Side-chain swaps in a nanobody against Pcc1

The target is the transcription factor Pcc1 from Ascoidea rubescens DSM 1968.

Target sequence: MSFTSSLTLNIPFQLQNQASIALKTLSVDPILRPDDAKVSYLISYISNCHYLHIDLYAISDRVLRVLANNIIASLKTIVECFDEF

Starting nanobody, numbered sequentially rather than by an antibody scheme: QVQLVESGGGLVQAGDSLRLACAASGITQLILGWGWFRQAPGKEREYIARINGLDGKTYYADSVKGRYTISRDNAKNTAYLQMNSLKPEDTANYYCAARVTIPVGGPGDEYDYWGQGTQVTVSS

Folding the sequences together gives this model.
């Protein structure tokens, strides 16, 4: 099955440990229908900033939107935890 | 350009120990995992050990469990394979591999980069 819809999120973190925690937290969530979607995570260090790169692939724009909304909601929670301190 | 370079291979006698190292250079991503593989002449490549780059959790094939230990040094972007109680059956070309991508859902490759291999020969 070919994934025809995609999206890339690039999330900046000040610390590598923050990016690593976000990756670990997000990557434990399974894809409900793995034939319909795929997510890839990686961390890079560019221009003194640690980025979590999230590549989303899905069989349709509808599936992609659901996947993206779920990941963004989780990211908001994770980032808010870092900012409260 | 990303390169993985293995070192530490050689000719040893049965019962000896060897320590292999795998150094990554030119990499701009955090290494999220390492693996060691081996291939003897005329045989398929055998997965033998892996380590999670973040939490250090390890896995070993039954053929080497108890004799081999994988470790890593994140500061040096280097993985190690300590091989004890070597047997002639352990003779093979040993390869390291590294991953920088964690896939979830769909088919995913286990490793993004591979070394050239280092030969280990264990004589009787």
């Amino acid at each position: 099955m070919s994934f025809t819809s995609s999206l890339t999120l690039n999330i900046p973190f000040q610390l590598q440990n923050q990016a690593s925690i976000a990756l670990k937290t997000l990557s434990v969530d399974p894809i409900l229908r793995p034939d319909d979607a795929k997510v890839s995570y990686l961390i890079s260090y560019i221009s003194n900033c640690h980025y979590l790169h999230i590549d989303l692939y899905a069989i349709s724009d509808r599936v992609l939107r659901v996947l993206a909304n779920n990941i963004i909601a989780s990211l908001k929670t994770i980032v808010e935890c870092f900012d409260e301190f | 350009q990303v390169q993985l370079v293995e070192s530490g291979g050689g000719l040893v006698q049965a019962g000896d120990s060897l320590r292999l190292a795998c150094a990554a250079s030119g990499i701009t991503q955090l290494i999220l995992g390492w693996g060691w593989f081996r291939q003897a002449p005329g045989k398929e490549r055998e997965y033998i050990a892996r380590i999670n780059g973040l939490d250090g959790k390890t896995y070993y094939a039954d053929s080497v469990k108890g004799r081999y230990t994988i470790s890593r040094d994140n500061a040096k972007n280097t993985a190690y394979l300590q091989m004890n109680s070597l047997k002639p059956e352990d003779t093979a070309n040993y390869y390291c591999a590294a991953r920088v991508t964690i896939p979830v859902g769909g088919p995913g490759d286990e490793y993004d980069y591979w070394g050239q291999g280092t030969q280990v020969t264990v004589s009787s």

All structures and binding outcomes here are computed predictions, with no experimental measurement behind them.

1. Put simply, T101M is predicted to make this binder stick to the target far less tightly. In the parent, the best design so far, T101 of CDR3 rests against S40 on a target strand. With methionine there, the candidate has no reliable bound pose. A longer side chain without a hydroxyl may be a poor match for this polar spot. The starting design remains the parent.

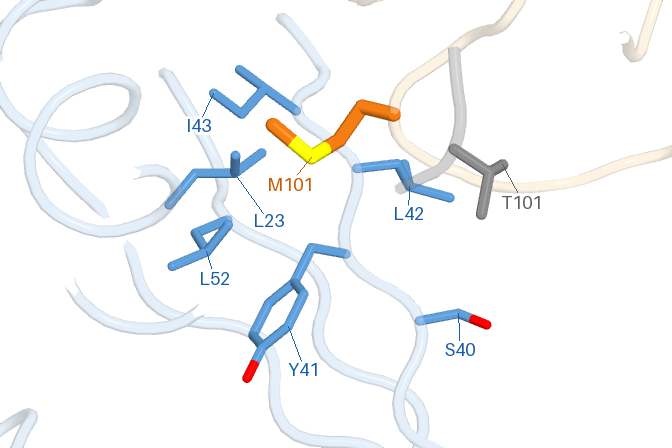
T101M overlaid on the parent's pose near target S40, Y41 and L42, with the old side chain gray, the new one orange and target residues blue. These views use one predicted model apiece and draw its polar contacts as dashes; only those that persist from model to model count as bonds in the text.

2. Against the parent, P103E is predicted to give a better binder. The CDR3 proline only grazes target V39 and S40, whereas the glutamate forms a salt bridge with target K38. The gain plausibly comes from placing a negative charge within reach of that lysine, at a position that previously offered little contact. P103E is carried forward, and this candidate becomes the parent.

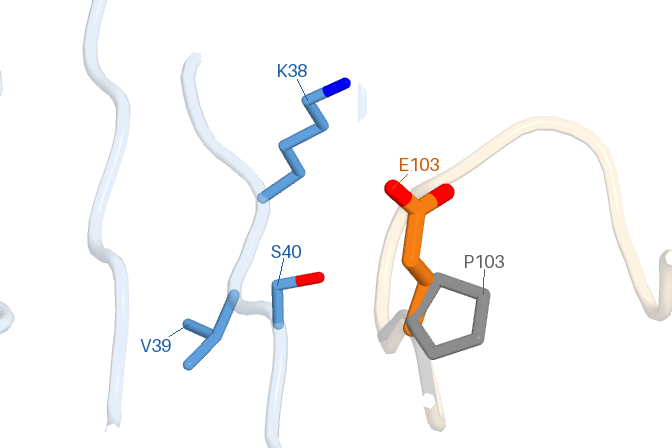
P103E with target K38, V39 and S40.

3. Should L30F + I102L + G105N be adopted, the target is expected to be held much more weakly. In the parent, L30 of CDR1 packs against target Q16 and I43 and makes a backbone hydrogen bond with I43. In CDR3, I102 pairs its backbone with target Y41, while G105 brushes target I31, P34, A37 and K38. The candidate has no dependable pose, and this result cannot separate the three swaps. None is kept.

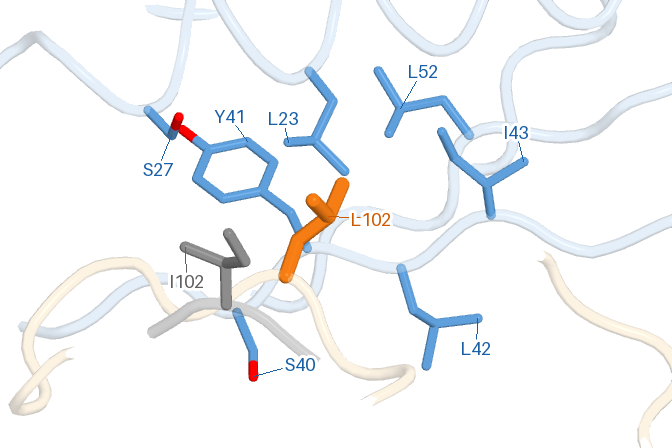
I102L overlaid on the parent's pose, near target L23, S27 and Y41.

4. Status of L32I: predicted affinity about level with the parent's. L32 of CDR1 leans on L23 in a target helix, and the isoleucine makes no lasting contact with the target. Meanwhile, binder I102 picks up packing against target L23 and S27. That may compensate, with one aliphatic side chain covering the hydrophobic spot another has left. The parent keeps L32.

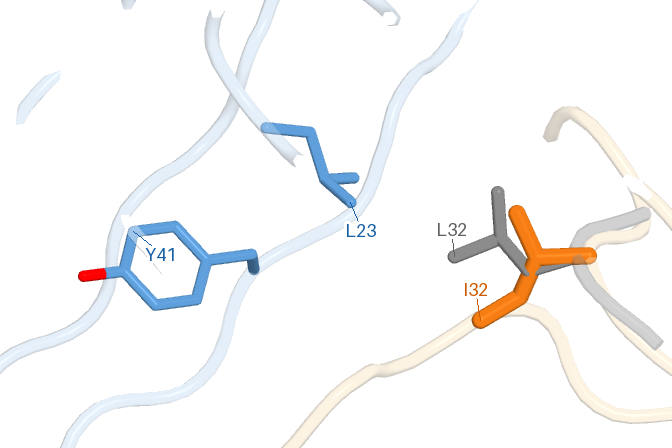
L32I with target L23 and Y41.

5. In short, L30F makes the modelled binder stick less tightly. Phenylalanine retains leucine's packing against target Q16 and I43, along with the backbone hydrogen bond to I43, so the contacts do not explain the decline. A flat, rigid ring may fit between the target's helix and strand less comfortably than a branched aliphatic chain. The swap is dropped.

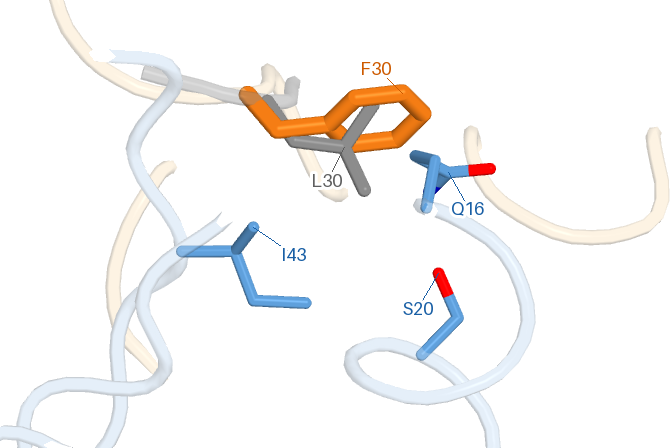
L30F with target Q16, S20 and I43.

6. Compared with the parent, T28M is predicted to leave binding essentially unchanged. T28 of CDR1 makes a backbone hydrogen bond with target Y45, while the methionine variant only skims target S44 and Y45. Since the bond disappears at no evident cost, this edge of the interface seems to contribute little. The parent stands.

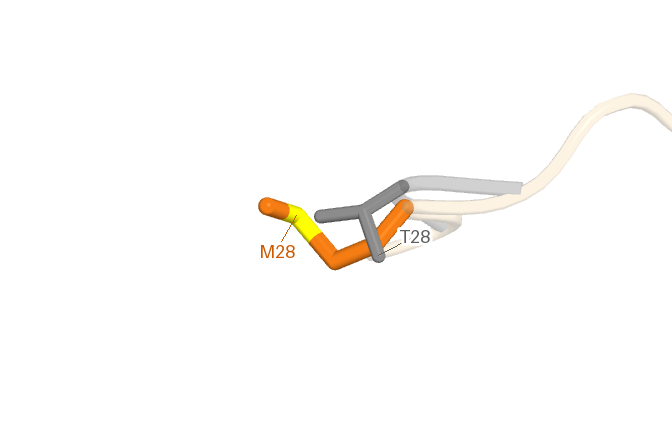
A close-up of T28M, with no target residue near enough to be drawn.

7. With G105S adopted, the predicted hold on the target becomes far weaker. G105 lies lightly against target I31, P34, A37 and K38, yet even a serine here leaves the binder without a credible pose. Glycine can adopt backbone angles that other residues disfavor, and it fits where a side chain would clash. Either property could matter to CDR3, and the loss of this glycine might also account for candidate 3. G105 stays.

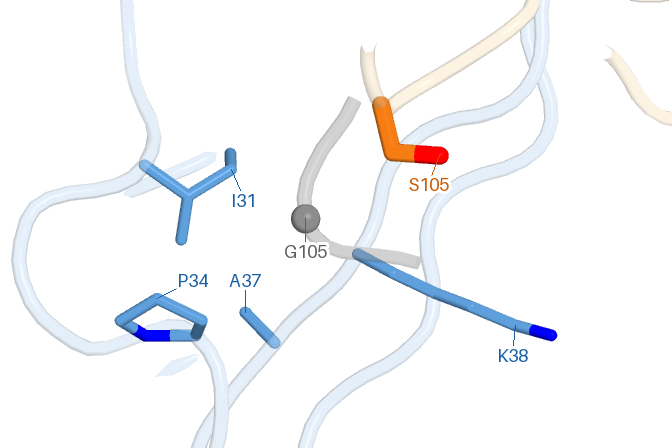
G105S overlaid on the parent's pose, near target I31, P34, A37 and K38.

8. Status of L32Y: computed affinity diminished versus the parent. Tyrosine packs against target L23 as leucine does, and binder I102 also gains contact with L23. However, binder L30 loses its packing against target Q16. The bulky ring may shift CDR1 enough to unseat that nearby leucine, a loss not seen with the smaller isoleucine. The swap is not kept.

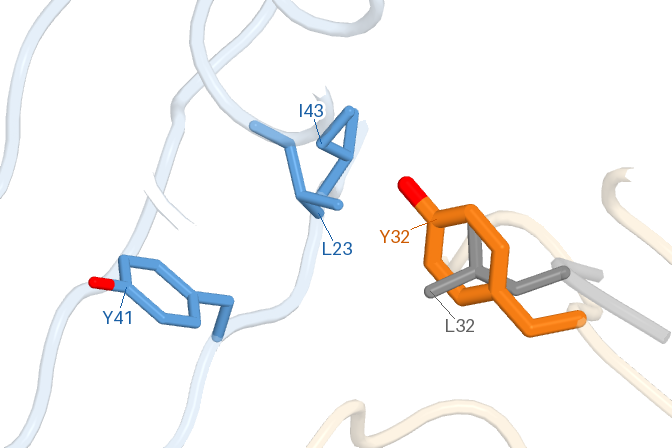
L32Y with target L23, Y41 and I43.

9. Put simply, L32Y + I102P + G106N is expected to make the binder stick much less tightly. No trustworthy pose emerges. In the parent, L32 meets target L23, I102 bonds through its backbone to target Y41, and G106 of CDR3 just reaches target K38. Proline lacks an amide hydrogen and restricts the backbone, so it could disrupt the pairing with Y41. But L32Y is already unfavorable alone, and G106N removes a flexible residue, so the blame cannot be assigned. The parent is unchanged.

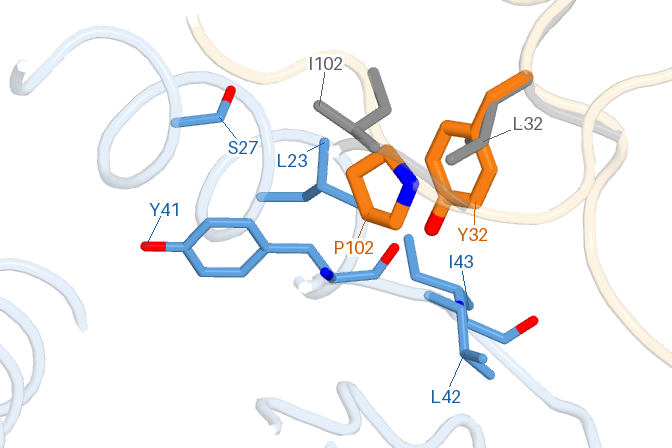
I102P and L32Y overlaid on the parent's pose, near target L23, Y41 and I43.

10. Against the parent, L30G is predicted to leave a much poorer binder. The backbone hydrogen bond with target I43 survives, but packing against target Q16 and I43 vanishes with the side chain. Backbone pairing alone therefore seems insufficient here. Glycine removes the hydrophobic contact and may also loosen CDR1. L30 is retained.

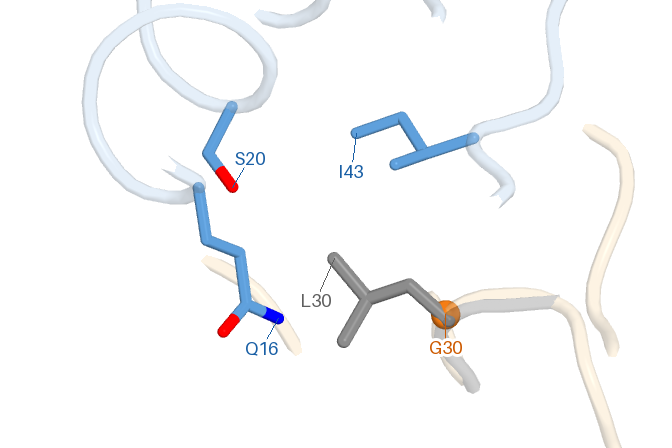
L30G with target Q16, S20 and I43.

11. Should L30H be adopted, the target is expected to be held more weakly. Histidine keeps the packing against target Q16 and I43 and the backbone bond to I43, and it adds a hydrogen bond to Q16. An extra hydrogen bond need not help, because a polar group must shed water to make it. As with phenylalanine, a ring appears to fill this site better than no side chain, but less well than leucine. The parent stands.

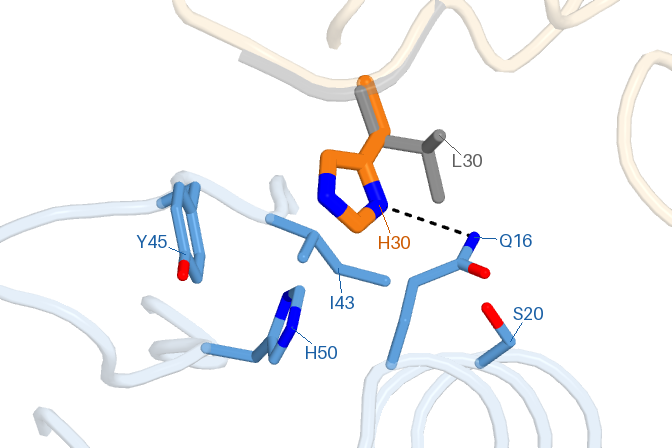
L30H with target Q16, S20, I43, Y45 and H50.

12. Status of L30A + L32M + V104F: predicted affinity sharply diminished. A30 keeps its backbone bond and packing with target I43 but no longer reaches target Q16. M32 touches target I43 as well as L23, and binder Q29 gains contact with target L42.

In CDR3, the parent's V104 nestles against target S27, P30, I31 and Y41, with a backbone hydrogen bond to target V39. F104 keeps that bond and the contacts with S27 and Y41, but loses the target's loop residues P30 and I31. The salt bridge from binder E103 to target K38 also goes. The losses in both binder loops probably outweigh the new packing, though no single swap can be held responsible. All three are discarded.

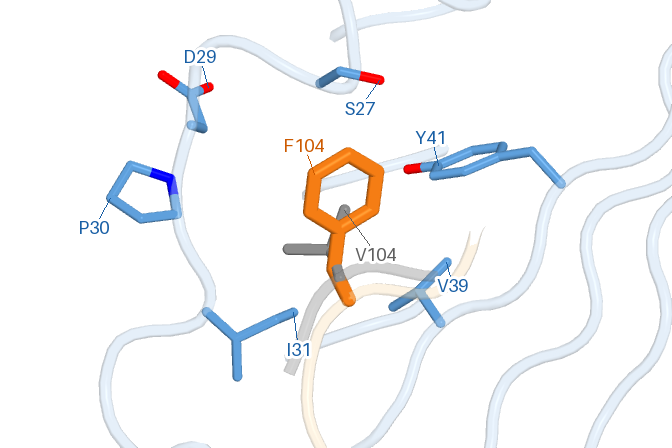
V104F with target S27, P30, I31, V39 and Y41.

13. In plain terms, T28L + L30Q + E103Q is predicted to make the binder stick far less tightly. The candidate has no convincing pose, so its contacts cannot be compared with the parent's. Glutamine at 103 lacks the charge that pairs with target K38, and glutamine at 30 puts a polar amide where leucine meets target I43. Both are plausible liabilities, while the effect of T28L beside target Y45 is unknown. Nothing carries forward.

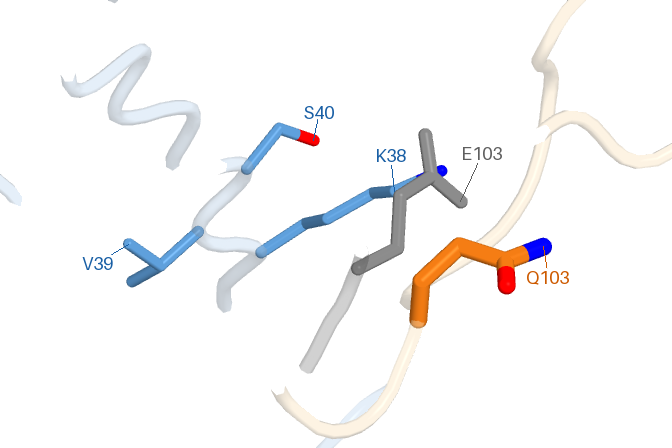
E103Q with target K38, V39 and S40.

14. Relative to the parent, T28S + L30F + V104S gives a poorer binder in the prediction. S28 loses the backbone bond with target Y45 and only brushes it and S44, while F30 keeps leucine's contacts. S104 preserves the backbone bond to target V39 and packing against target I31, but gives up target S27, P30 and Y41. A small polar side chain probably covers this largely hydrophobic patch poorly. Still, L30F alone is already unfavorable, so the cost of V104S is uncertain. The parent is kept.

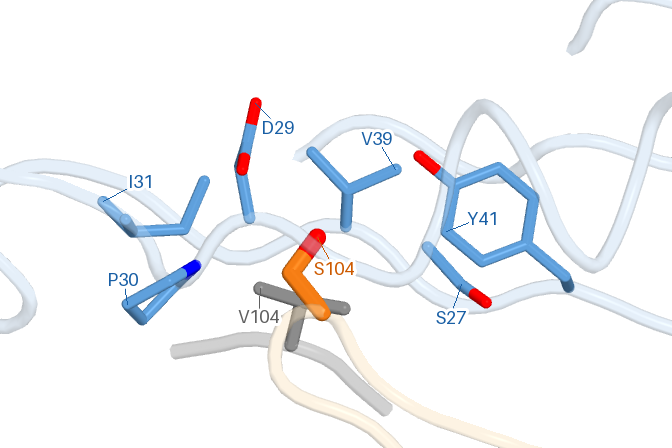
V104S with target S27, P30, I31, V39 and Y41.

15. If L30N + L32I + G105T is adopted, the modelled hold on the target is much weaker. No reliable pose is found. L32I, at the contact with target L23, is tolerated alone, which points suspicion toward the other swaps. Asparagine replaces the leucine against target Q16 and I43 with a shorter polar group, and threonine adds a branched side chain near target I31 and K38, where even serine is poorly tolerated. The candidate is set aside.

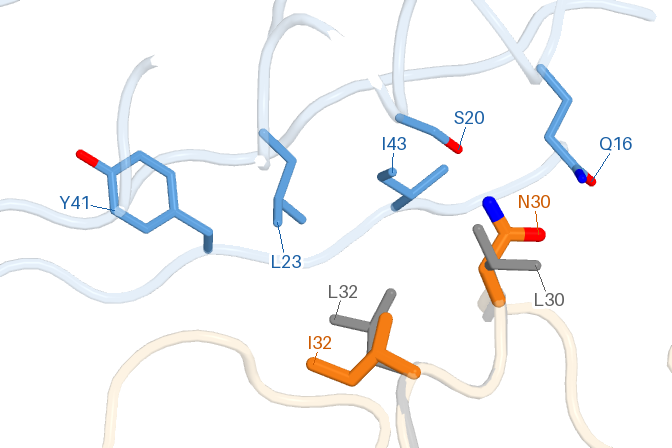
L30N and L32I overlaid on the parent's pose, near target Q16, L23 and I43.

16. Status of K57G + T101R + G108A: predicted affinity improved over the parent. In the current parent, T101 only grazes target S40, Y41 and L42. R101 hydrogen-bonds to S40, packs against S40 and L42, and forms a salt bridge with target D55. Binder E103 loses its salt bridge to target K38, though it still rests against that residue. Positions 57 in CDR2 and 108 in CDR3 make no steady target contact before or after.

Arginine is the likeliest source of the gain, but it is not tested alone, and the other swaps could act through loop shape. The contrast with T101M suggests that length is useful here when the side chain ends in a charged, hydrogen-bonding group. All three swaps are kept.

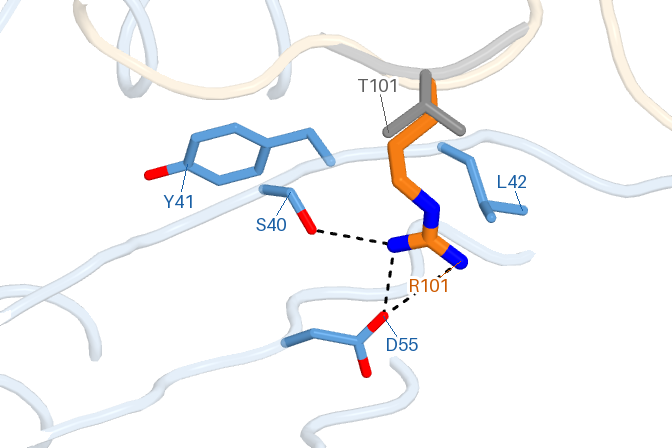
T101R with target S40, Y41, L42 and D55.

Candidate 16 is the best design overall. It carries K57G + T101R + P103E + G108A, has a confidently modelled interface, and is predicted to bind far better than the starting nanobody.

Final sequence: QVQLVESGGGLVQAGDSLRLACAASGITQLILGWGWFRQAPGKEREYIARINGLDGGTYYADSVKGRYTISRDNAKNTAYLQMNSLKPEDTANYYCAARVRIEVGGPADEYDYWGQGTQVTVSS

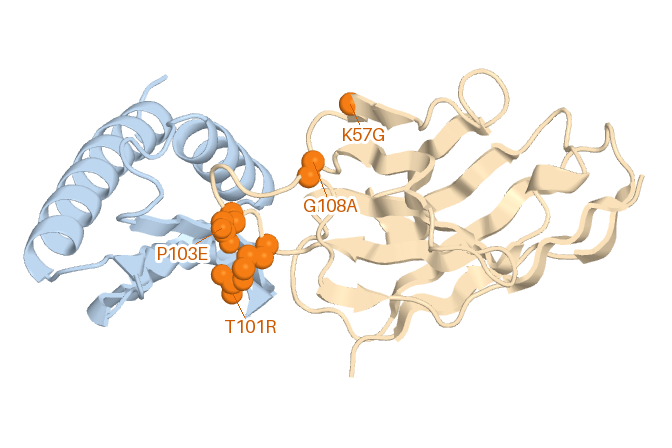
The whole final complex, with the target pale blue, the binder pale orange and side chains that differ from the start as orange spheres.

Against this target, the predictions favor a binder that pairs its backbone with the edge of a strand, with binder L30, I102 and V104 bonding to target I43, Y41 and V39, respectively. Compact aliphatic side chains accompany that pairing. Leucine is preferred at 30, against target Q16 and I43. Leucine or isoleucine serves at 32, near target L23. Valine at 104 covers target P30, I31 and Y41, although its replacements are tested only in combination.

The favored charges lie in CDR3: arginine at 101 reaching target S40 and D55, and glutamate at 103 beside target K38, though their salt bridges do not appear together in the final model. Glycine is favored at 105, while position 28 tolerates methionine. The predictions argue against rings at 30 or 32, glycine at 30, methionine at 101 and even a small side chain at 105.